Cas2, a CRISPR-associated endoribonuclease from Pseudomonadota, posed a problem of mixed chemistry: its exposed strand edges offered backbone hydrogen bonds, while the surrounding surface interleaved hydrophobic side chains with charged ones. The starting design, a 70-residue minibinder, paired with two of those edges and laid a loop across the neighbouring surface. All structures and all effects on binding were computed, not measured.

Target sequence: MSKICFIIAYDISNNKRLQRLQRTVSSHFFQLQYSIYYGTMTRQRMDAFIITMQQIIHPTDDDLRIYEVEPLEQAFVIGKHNDDIMMFSERGQLKL

Starting binder: MKIRVDKGSVQVVPVDKDVTREEAERQALEKLKKHGLDEEFELDPDAVFGNSSSPGKRKSKAILVREKKR

Co-folded model of the target and the binder:
Amino acid sequence: MSKICFIIAYDISNNKRLQRLQRTVSSHFFQLQYSIYYGTMTRQRMDAFIITMQQIIHPTDDDLRIYEVEPLEQAFVIGKHNDDIMMFSERGQLKL
Amino acid sequence: MKIRVDKGSVQVVPVDKDVTREEAERQALEKLKKHGLDEEFELDPDAVFGNSSSPGKRKSKAILVREKKR
């Protein structure tokens, strides 16, 4: 079973649901920015995790997106430079 | 709303805190141009910008951009 890299981004319109979701996501994923997380899971684990997140968010008031991405490049160690773009693509494998 | 899993390249573009979505998008386009990425990446109208839960309490410091369709 191969692990896949994911980004999770969300906009939750209620503070109680926001705190629950943030706690749940941060137990498995690394925070890149407010409401944006990065991590790896097998597809099976991500499918189960999606169900868990769906139980927390409101189906019409909240927004949550998941992206399958390329692995984070070592040269883009997270949060080191405010002006740097965090690349999650083939170009993110560049040394710069 | 369904949770969607998208495939494709995205970039996390830092922006100033406490900005509107429109200003965040302007800053992101400017940064894409600065780094030579504006021909490959574009604003995503479906991208989330996480400021809805508590107006005035927390501001996103980044916005996602997506790879242009070829």

Substitutions always refer to the binder, and each mutant was built on the incumbent, the best design up to that point.

The first mutant combined Val12Ile, Val48Pro, Gly50Gln and Ser53Ile. Val12 had touched target Ile36, Val48 lay against target Tyr10 and Arg65, Gly50 grazed target Asp11, and Ser53 hydrogen-bonded to the backbone of target Ile12. The set was predicted to be highly beneficial for binding and became the incumbent. Binder Ile12 added target Phe88, Pro48 kept most of valine's contacts, and Ile53 reached target Leu18. Gln50 settled among target Asp11, Leu18, Tyr34 and Ser35, bonding to the backbone of target Ile12. Filling that space and stiffening the loop plausibly helped, though no substitution was isolated.

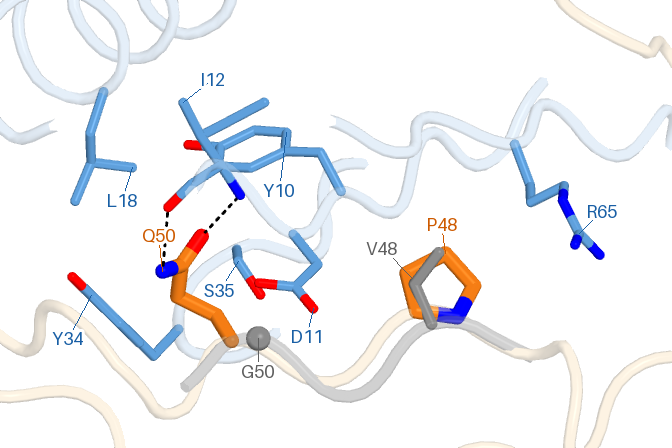
Val48Pro and Gly50Gln near target Tyr10, Ile12 and Tyr34, with old side chains gray, new ones orange and target residues blue. The close-ups each come from a single predicted structure, whose polar contacts are dashed; the description keeps to bonds found in a majority of the models.

Ile53Lys and Pro55Leu replaced loop residues resting on target Leu18 and Tyr34, respectively. Their computed effect was to leave binding about as it was, and neither was kept. Lys53 gave up isoleucine's contacts while Leu55 stayed on target Tyr34, suggesting that the packing at position 53 was dispensable.

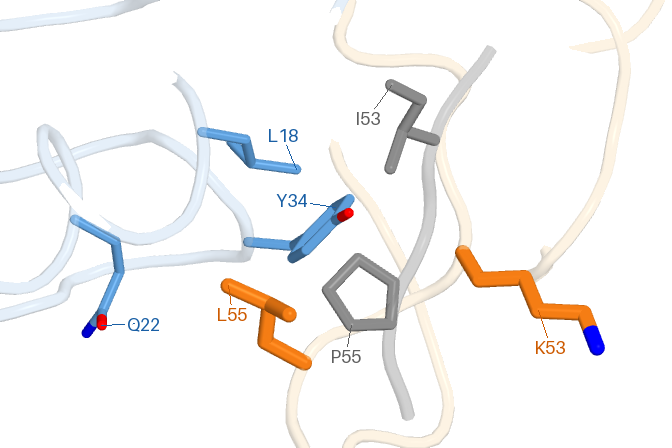
Ile53Lys and Pro55Leu near target Leu18 and Tyr34, with the old binder overlaid on the new pose.

Next came Val10Gln, Gln11Tyr, Pro14Arg and Ser54Tyr. Val10 had contacted target Tyr67 and Phe88, Gln11 target Met87, and Pro14 target Asp84; Ser54 lacked a steady partner. Relative to the incumbent, the predicted interaction was far weaker, with no reliable placement. A polar amide may have suited valine's hydrophobic site poorly.

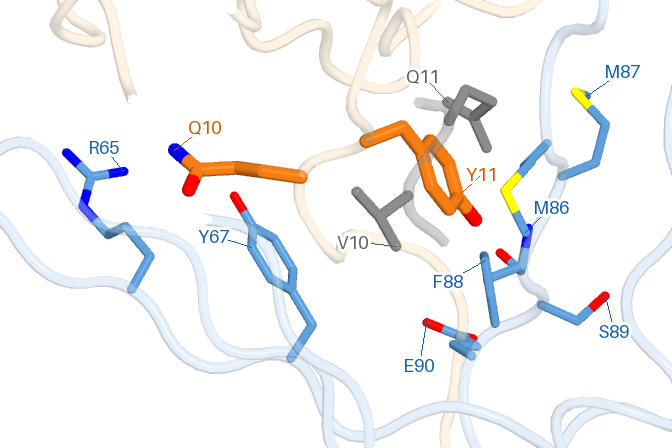
Gln11Tyr and Val10Gln on the incumbent's pose, with target Tyr67, Met87 and Phe88.

Met1Ser, Val10Ile, Lys57Gly and Lys59Pro changed a methionine lying on target Ile57 and Pro59, the same valine, and two lysines brushing target Tyr34. They were predicted to be very detrimental. The complex was too uncertain to reveal why, although glycine and proline can both reshape a loop.

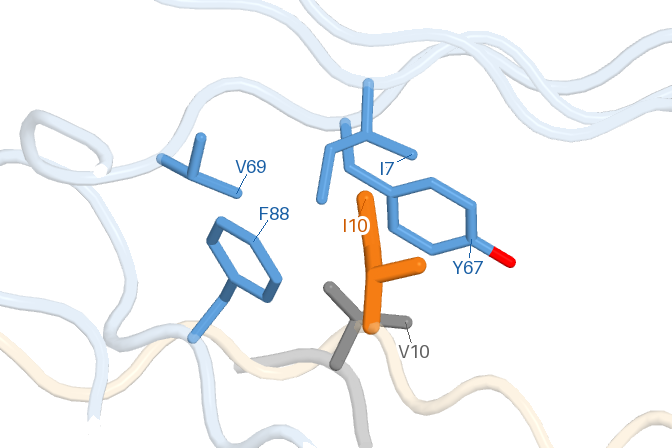
Val10Ile on the incumbent's pose, with target Tyr67 and Phe88.

Asp6Lys altered a strand residue paired with target Ile66 and Glu68, and His35Gln a helix residue touching target Ile78. Together they weakened modelled binding. Lys6 preserved the backbone pairing, but Gln35 left target Ile78, and binder Lys34 lost its salt bridge to target Asp83. Looser helix contacts may explain the decline.

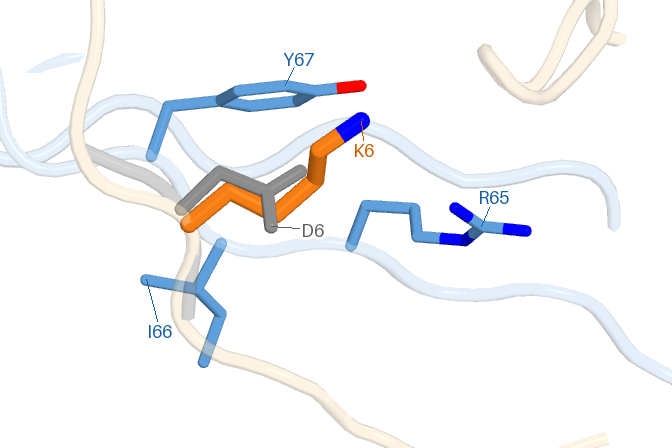
Asp6Lys beside target Arg65, Ile66 and Tyr67.

Asp6Val, Lys7Ala, Gln50Tyr and Pro55Phe replaced residues contacting target Tyr67, Glu68, Ile12 and Tyr34, respectively. They made the computed interaction much weaker and left no dependable pose. Tyrosine perhaps could not reproduce glutamine's hydrogen bond in the same space.

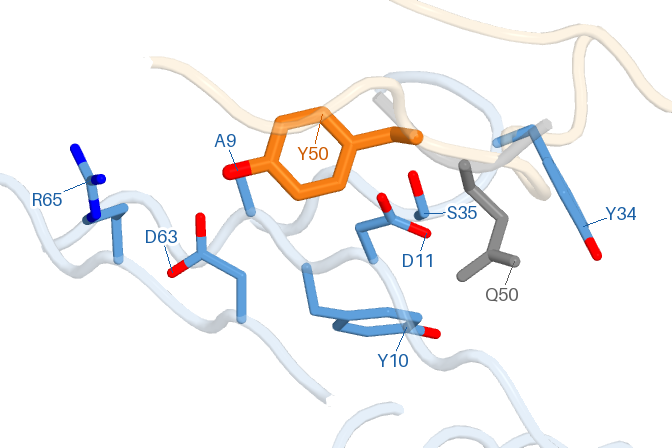
Gln50Tyr on the incumbent's pose, with target Asp11, Tyr34 and Ser35.

Val10Lys and Gln11Val changed the strand lying against target Tyr67, Met87 and Phe88. The pair was predicted to harm binding severely, and the binder could not be placed with confidence. Burying a charge between aromatic rings was one likely cost.

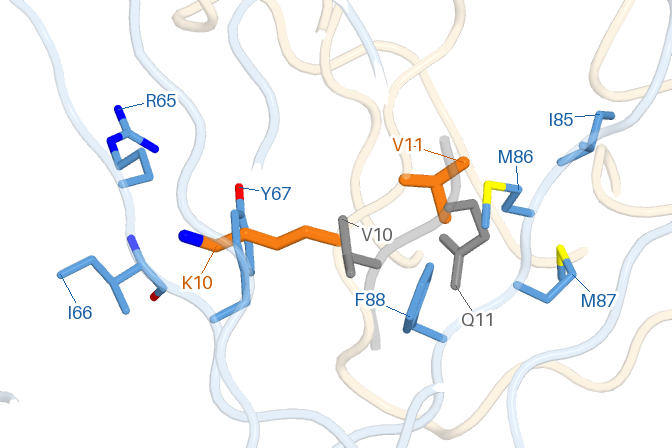
Val10Lys and Gln11Val on the incumbent's pose, with target Tyr67, Met87 and Phe88.

Gln50Tyr returned with Ser54Trp, Lys57His and Ser60Glu. Gln50 had bonded to target Ile12, whereas the others at most skimmed target Gln33 or Tyr34. The expected effect was to weaken binding greatly. No trustworthy structure emerged, and suspicion again fell on the loss of Gln50, without proof.

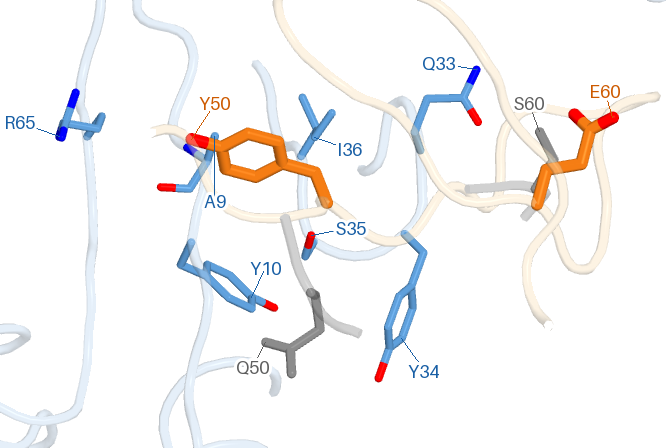
Gln50Tyr and Ser60Glu on the incumbent's pose, with target Gln33, Tyr34 and Ser35.

Val10Ile, Val13Phe, Lys59Leu and Leu64Val followed. Binder Val10 and Leu64 had shared target Tyr67, Val13 touched target Ile85, and Lys59 grazed target Tyr34. The modelled interaction became far weaker and its geometry uncertain. All the new side chains were hydrophobic, so hydrophobicity alone apparently did not suffice.

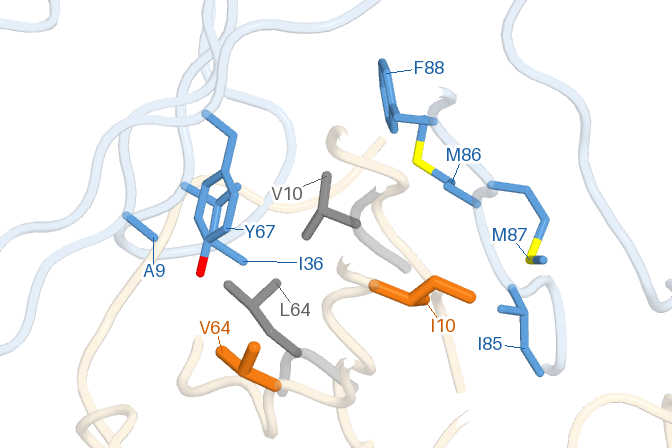
Val10Ile and Leu64Val on the incumbent's pose, with target Ile36, Tyr67 and Phe88.

Ser52Asp and Ile53Lys replaced a serine loosely adjoining target Asp11 to Ser13 and the isoleucine on target Leu18. They were predicted to be beneficial, and this mutant became the incumbent. Asp52 lay against target Tyr34 and hydrogen-bonded to it, while Lys53 had no lasting partner. A carboxylate is a good acceptor for a tyrosine hydroxyl, and Ile53Lys had appeared in a neutral pair, so Asp52 seemed the likelier contributor, though it was never tried alone.

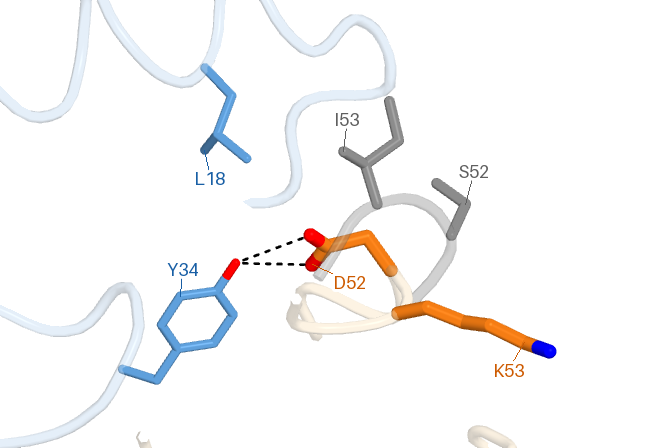
Ile53Lys and Ser52Asp near target Leu18 and Tyr34, with the old binder overlaid on the new pose.

Lys7Asn, Ile12Met, Asp46Gln and Asp52Phe altered residues touching target Glu68, Ile36, Arg65 and Tyr34, respectively. They sharply weakened predicted binding, leaving no credible pose. Phenylalanine could not supply aspartate's hydrogen bond, one of several possible causes.

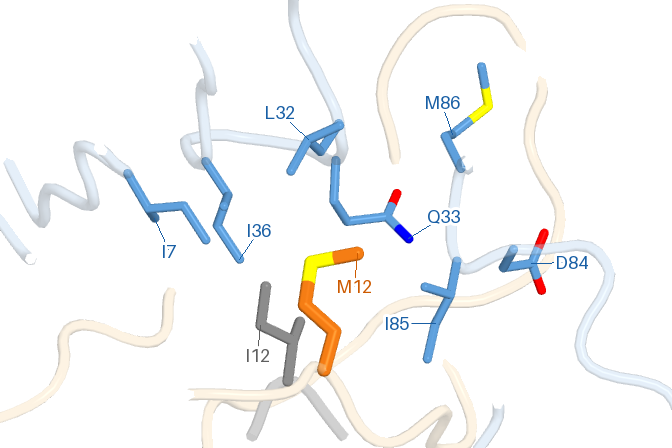
Ile12Met near target Leu32, Ile36 and Met86.

Another mutant carried Val10Ile, Pro14Asp, Gln50Phe and Leu64Ile. Binder Val10 and Leu64 had met target Tyr67, Pro14 target Asp84 and Ile85, and Gln50 the backbone of target Ile12. The computed interaction was far weaker than the incumbent's. Phe50 kept some packing but lost the hydrogen bond, and binder Asp52 lost its bond too. Asp14 bonded to target Gln33 but sat near target Asp84, so repulsion probably compounded the loop's losses.

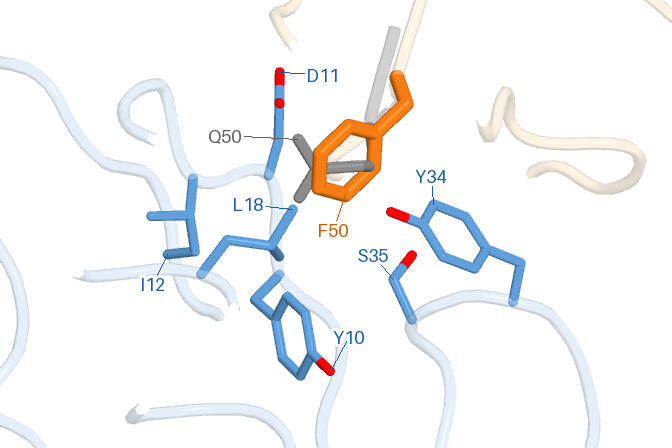
Gln50Phe among target Tyr10, Ile12, Leu18 and Tyr34.

Met1Asn, Lys31Tyr, Pro48His and Leu64Gly changed residues engaging target Pro59, Asp83, Tyr10 and Tyr67, respectively. They were predicted to be strongly detrimental. Without a settled pose the cause remained open, although the substitutions removed both a salt-bridging charge and a packing leucine.

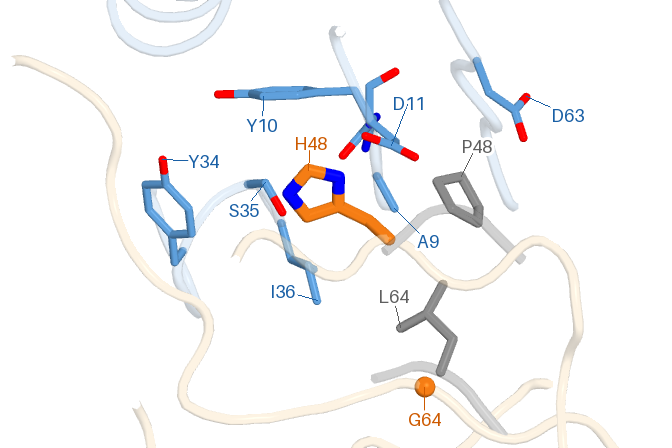
Pro48His and Leu64Gly on the incumbent's pose, with target Tyr10, Asp11 and Ile36.

Met1Leu and Gly8Asn replaced a methionine backbone-bonded to target Pro59 and a glycine just reaching target Glu68. Their modelled effect was to weaken binding greatly. Leu1 kept the bond and Asn8 gained a backbone bond to target Glu68, but the binder shifted, and its Ile3 lost target Met53 and Ile66. Glycine's backbone freedom may have helped seat the adjoining strand.

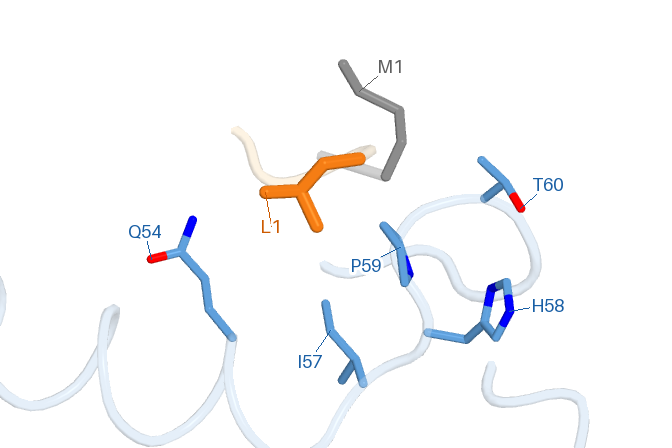
Met1Leu beside target Gln54, Ile57 and Pro59.

Met1Phe, Pro14Ala, Lys34Asn and Leu64Trp altered partners of target Pro59, Ile85, Asp83 and Tyr67, respectively. They made the predicted interaction much weaker, with no clear docking arrangement. Aromatic crowding or the missing Lys34 salt bridge could have contributed.

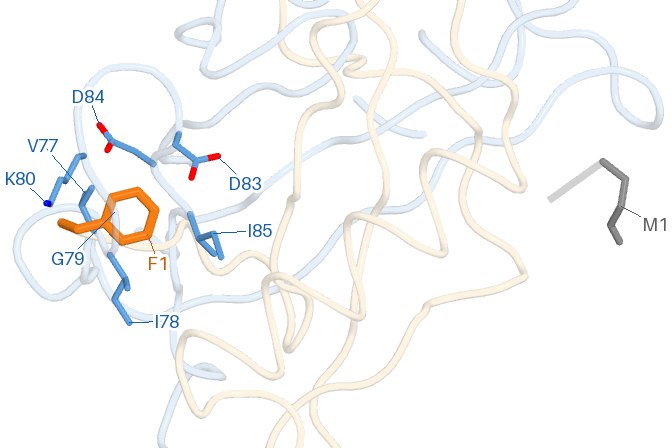
Met1Phe on the incumbent's pose, with target Ile78, Asp83 and Ile85 drawn.

Ile3Val, Arg4Leu, His35Trp and Phe41Tyr came next. Ile3 had nestled among target Ile50, Met53, Gln54, Ile57, Leu64 and Ile66; the others met target Ile66, Ile78 and Met87, respectively. The set was computed to be highly detrimental. Those three positions kept their partners, but Val3 retained only target Leu64, suggesting that it underfilled the hydrophobic pocket.

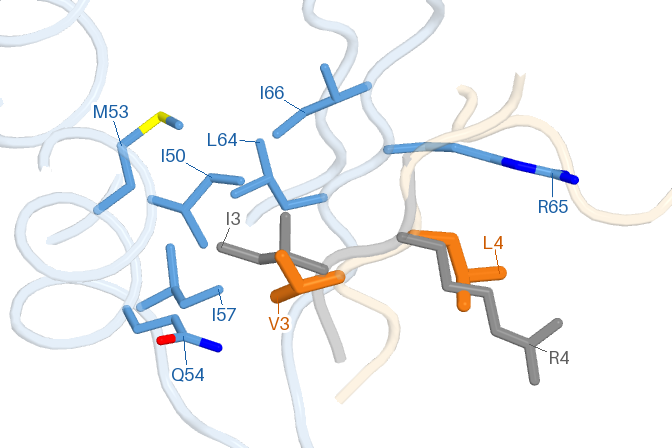
Ile3Val and Arg4Leu near target Ile50, Met53, Leu64 and Ile66.

Val10Ile and Asp52Ser changed the valine on target Ile7 and Tyr67 and the aspartate bonded to target Tyr34. They weakened predicted binding. Ile10 traded target Ile7 for Phe88, and Ser52 only brushed target Tyr34. The lost hydrogen bond offered an explanation, leaving the cost of Ile10 itself unresolved.

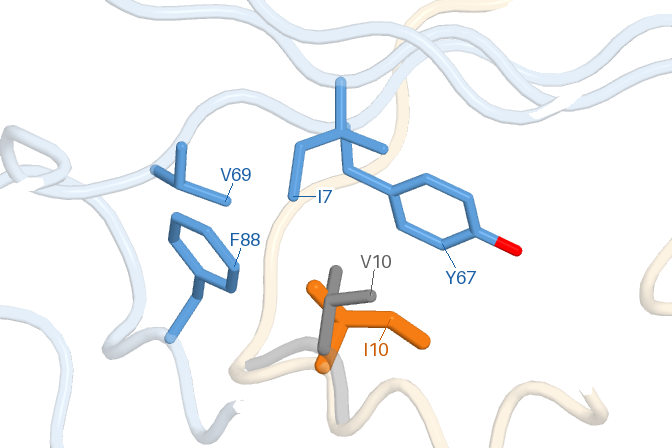
Val10Ile among target Ile7, Tyr67, Val69 and Phe88.

Ile12Leu and Pro14Tyr replaced an isoleucine against target Ile36 and Phe88 and a proline against target Asp84 and Ile85. The modelled interaction was far weaker. Leu12 exchanged target Phe88 for Leu32, Tyr14 spread onto target Gln33, Asp83 and Met86, and binder Val10 lost target Ile7. This mixture of gains and losses did not explain so large a drop.

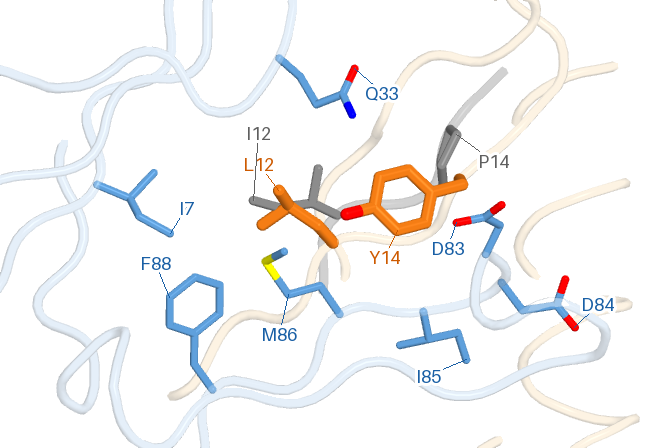
Ile12Leu and Pro14Tyr near target Gln33, Asp84 and Phe88.

Ile3Trp, Lys31Leu, Gln50Asn and Leu64Tyr changed residues contacting target Ile50, Asp83, Ile12 and Tyr67, respectively. They were predicted to be very damaging, and no reliable complex formed. Tryptophan may have overfilled the pocket, or asparagine fallen short of glutamine's reach.

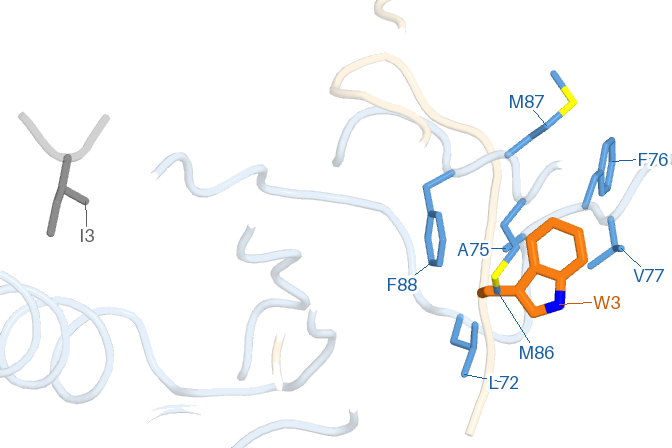
Ile3Trp on the incumbent's pose, with target Leu72, Phe76 and Phe88 drawn.

The best design overall carried Val12Ile, Val48Pro, Gly50Gln, Ser52Asp and Ser53Lys. It had a confidently modelled interface and was predicted to bind far better than the start.

Final binder: MKIRVDKGSVQIVPVDKDVTREEAERQALEKLKKHGLDEEFELDPDAPFQNDKSPGKRKSKAILVREKKR

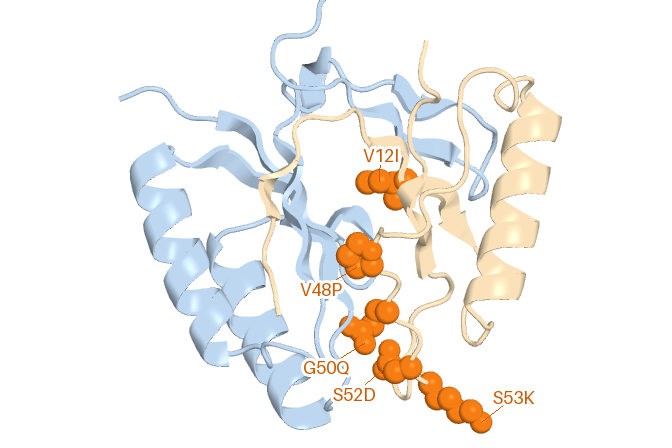
The final complex, with the target pale blue, the binder pale orange and side chains differing from the start as orange spheres.

The predictions favored a binder that paired its backbone with both target edges, Ile66 to Glu68 and Met86 to Phe88, and supported that pairing with closely fitting aliphatic side chains. Binder Ile3 filled the pocket around target Ile50, binder Val10 and Leu64 rested on target Tyr67, and binder Ile12 spanned target Ile36 and Phe88. In the binder's loop, they favored a compact proline at 48, a glutamine at 50 long enough to reach the target backbone, and an acceptor such as aspartate at 52 for target Tyr34, while position 53 appeared tolerant. Binder Lys31 and Lys34 complemented target Asp83.

Because substitutions always came in groups, the cautions remained inferences. The predictions disfavored mutants that resized binder Ile3, put polar or charged groups at 10, swapped Ile12 or Pro14, placed aromatics at 50, or removed the hydrogen bonds made by Gln50 and Asp52.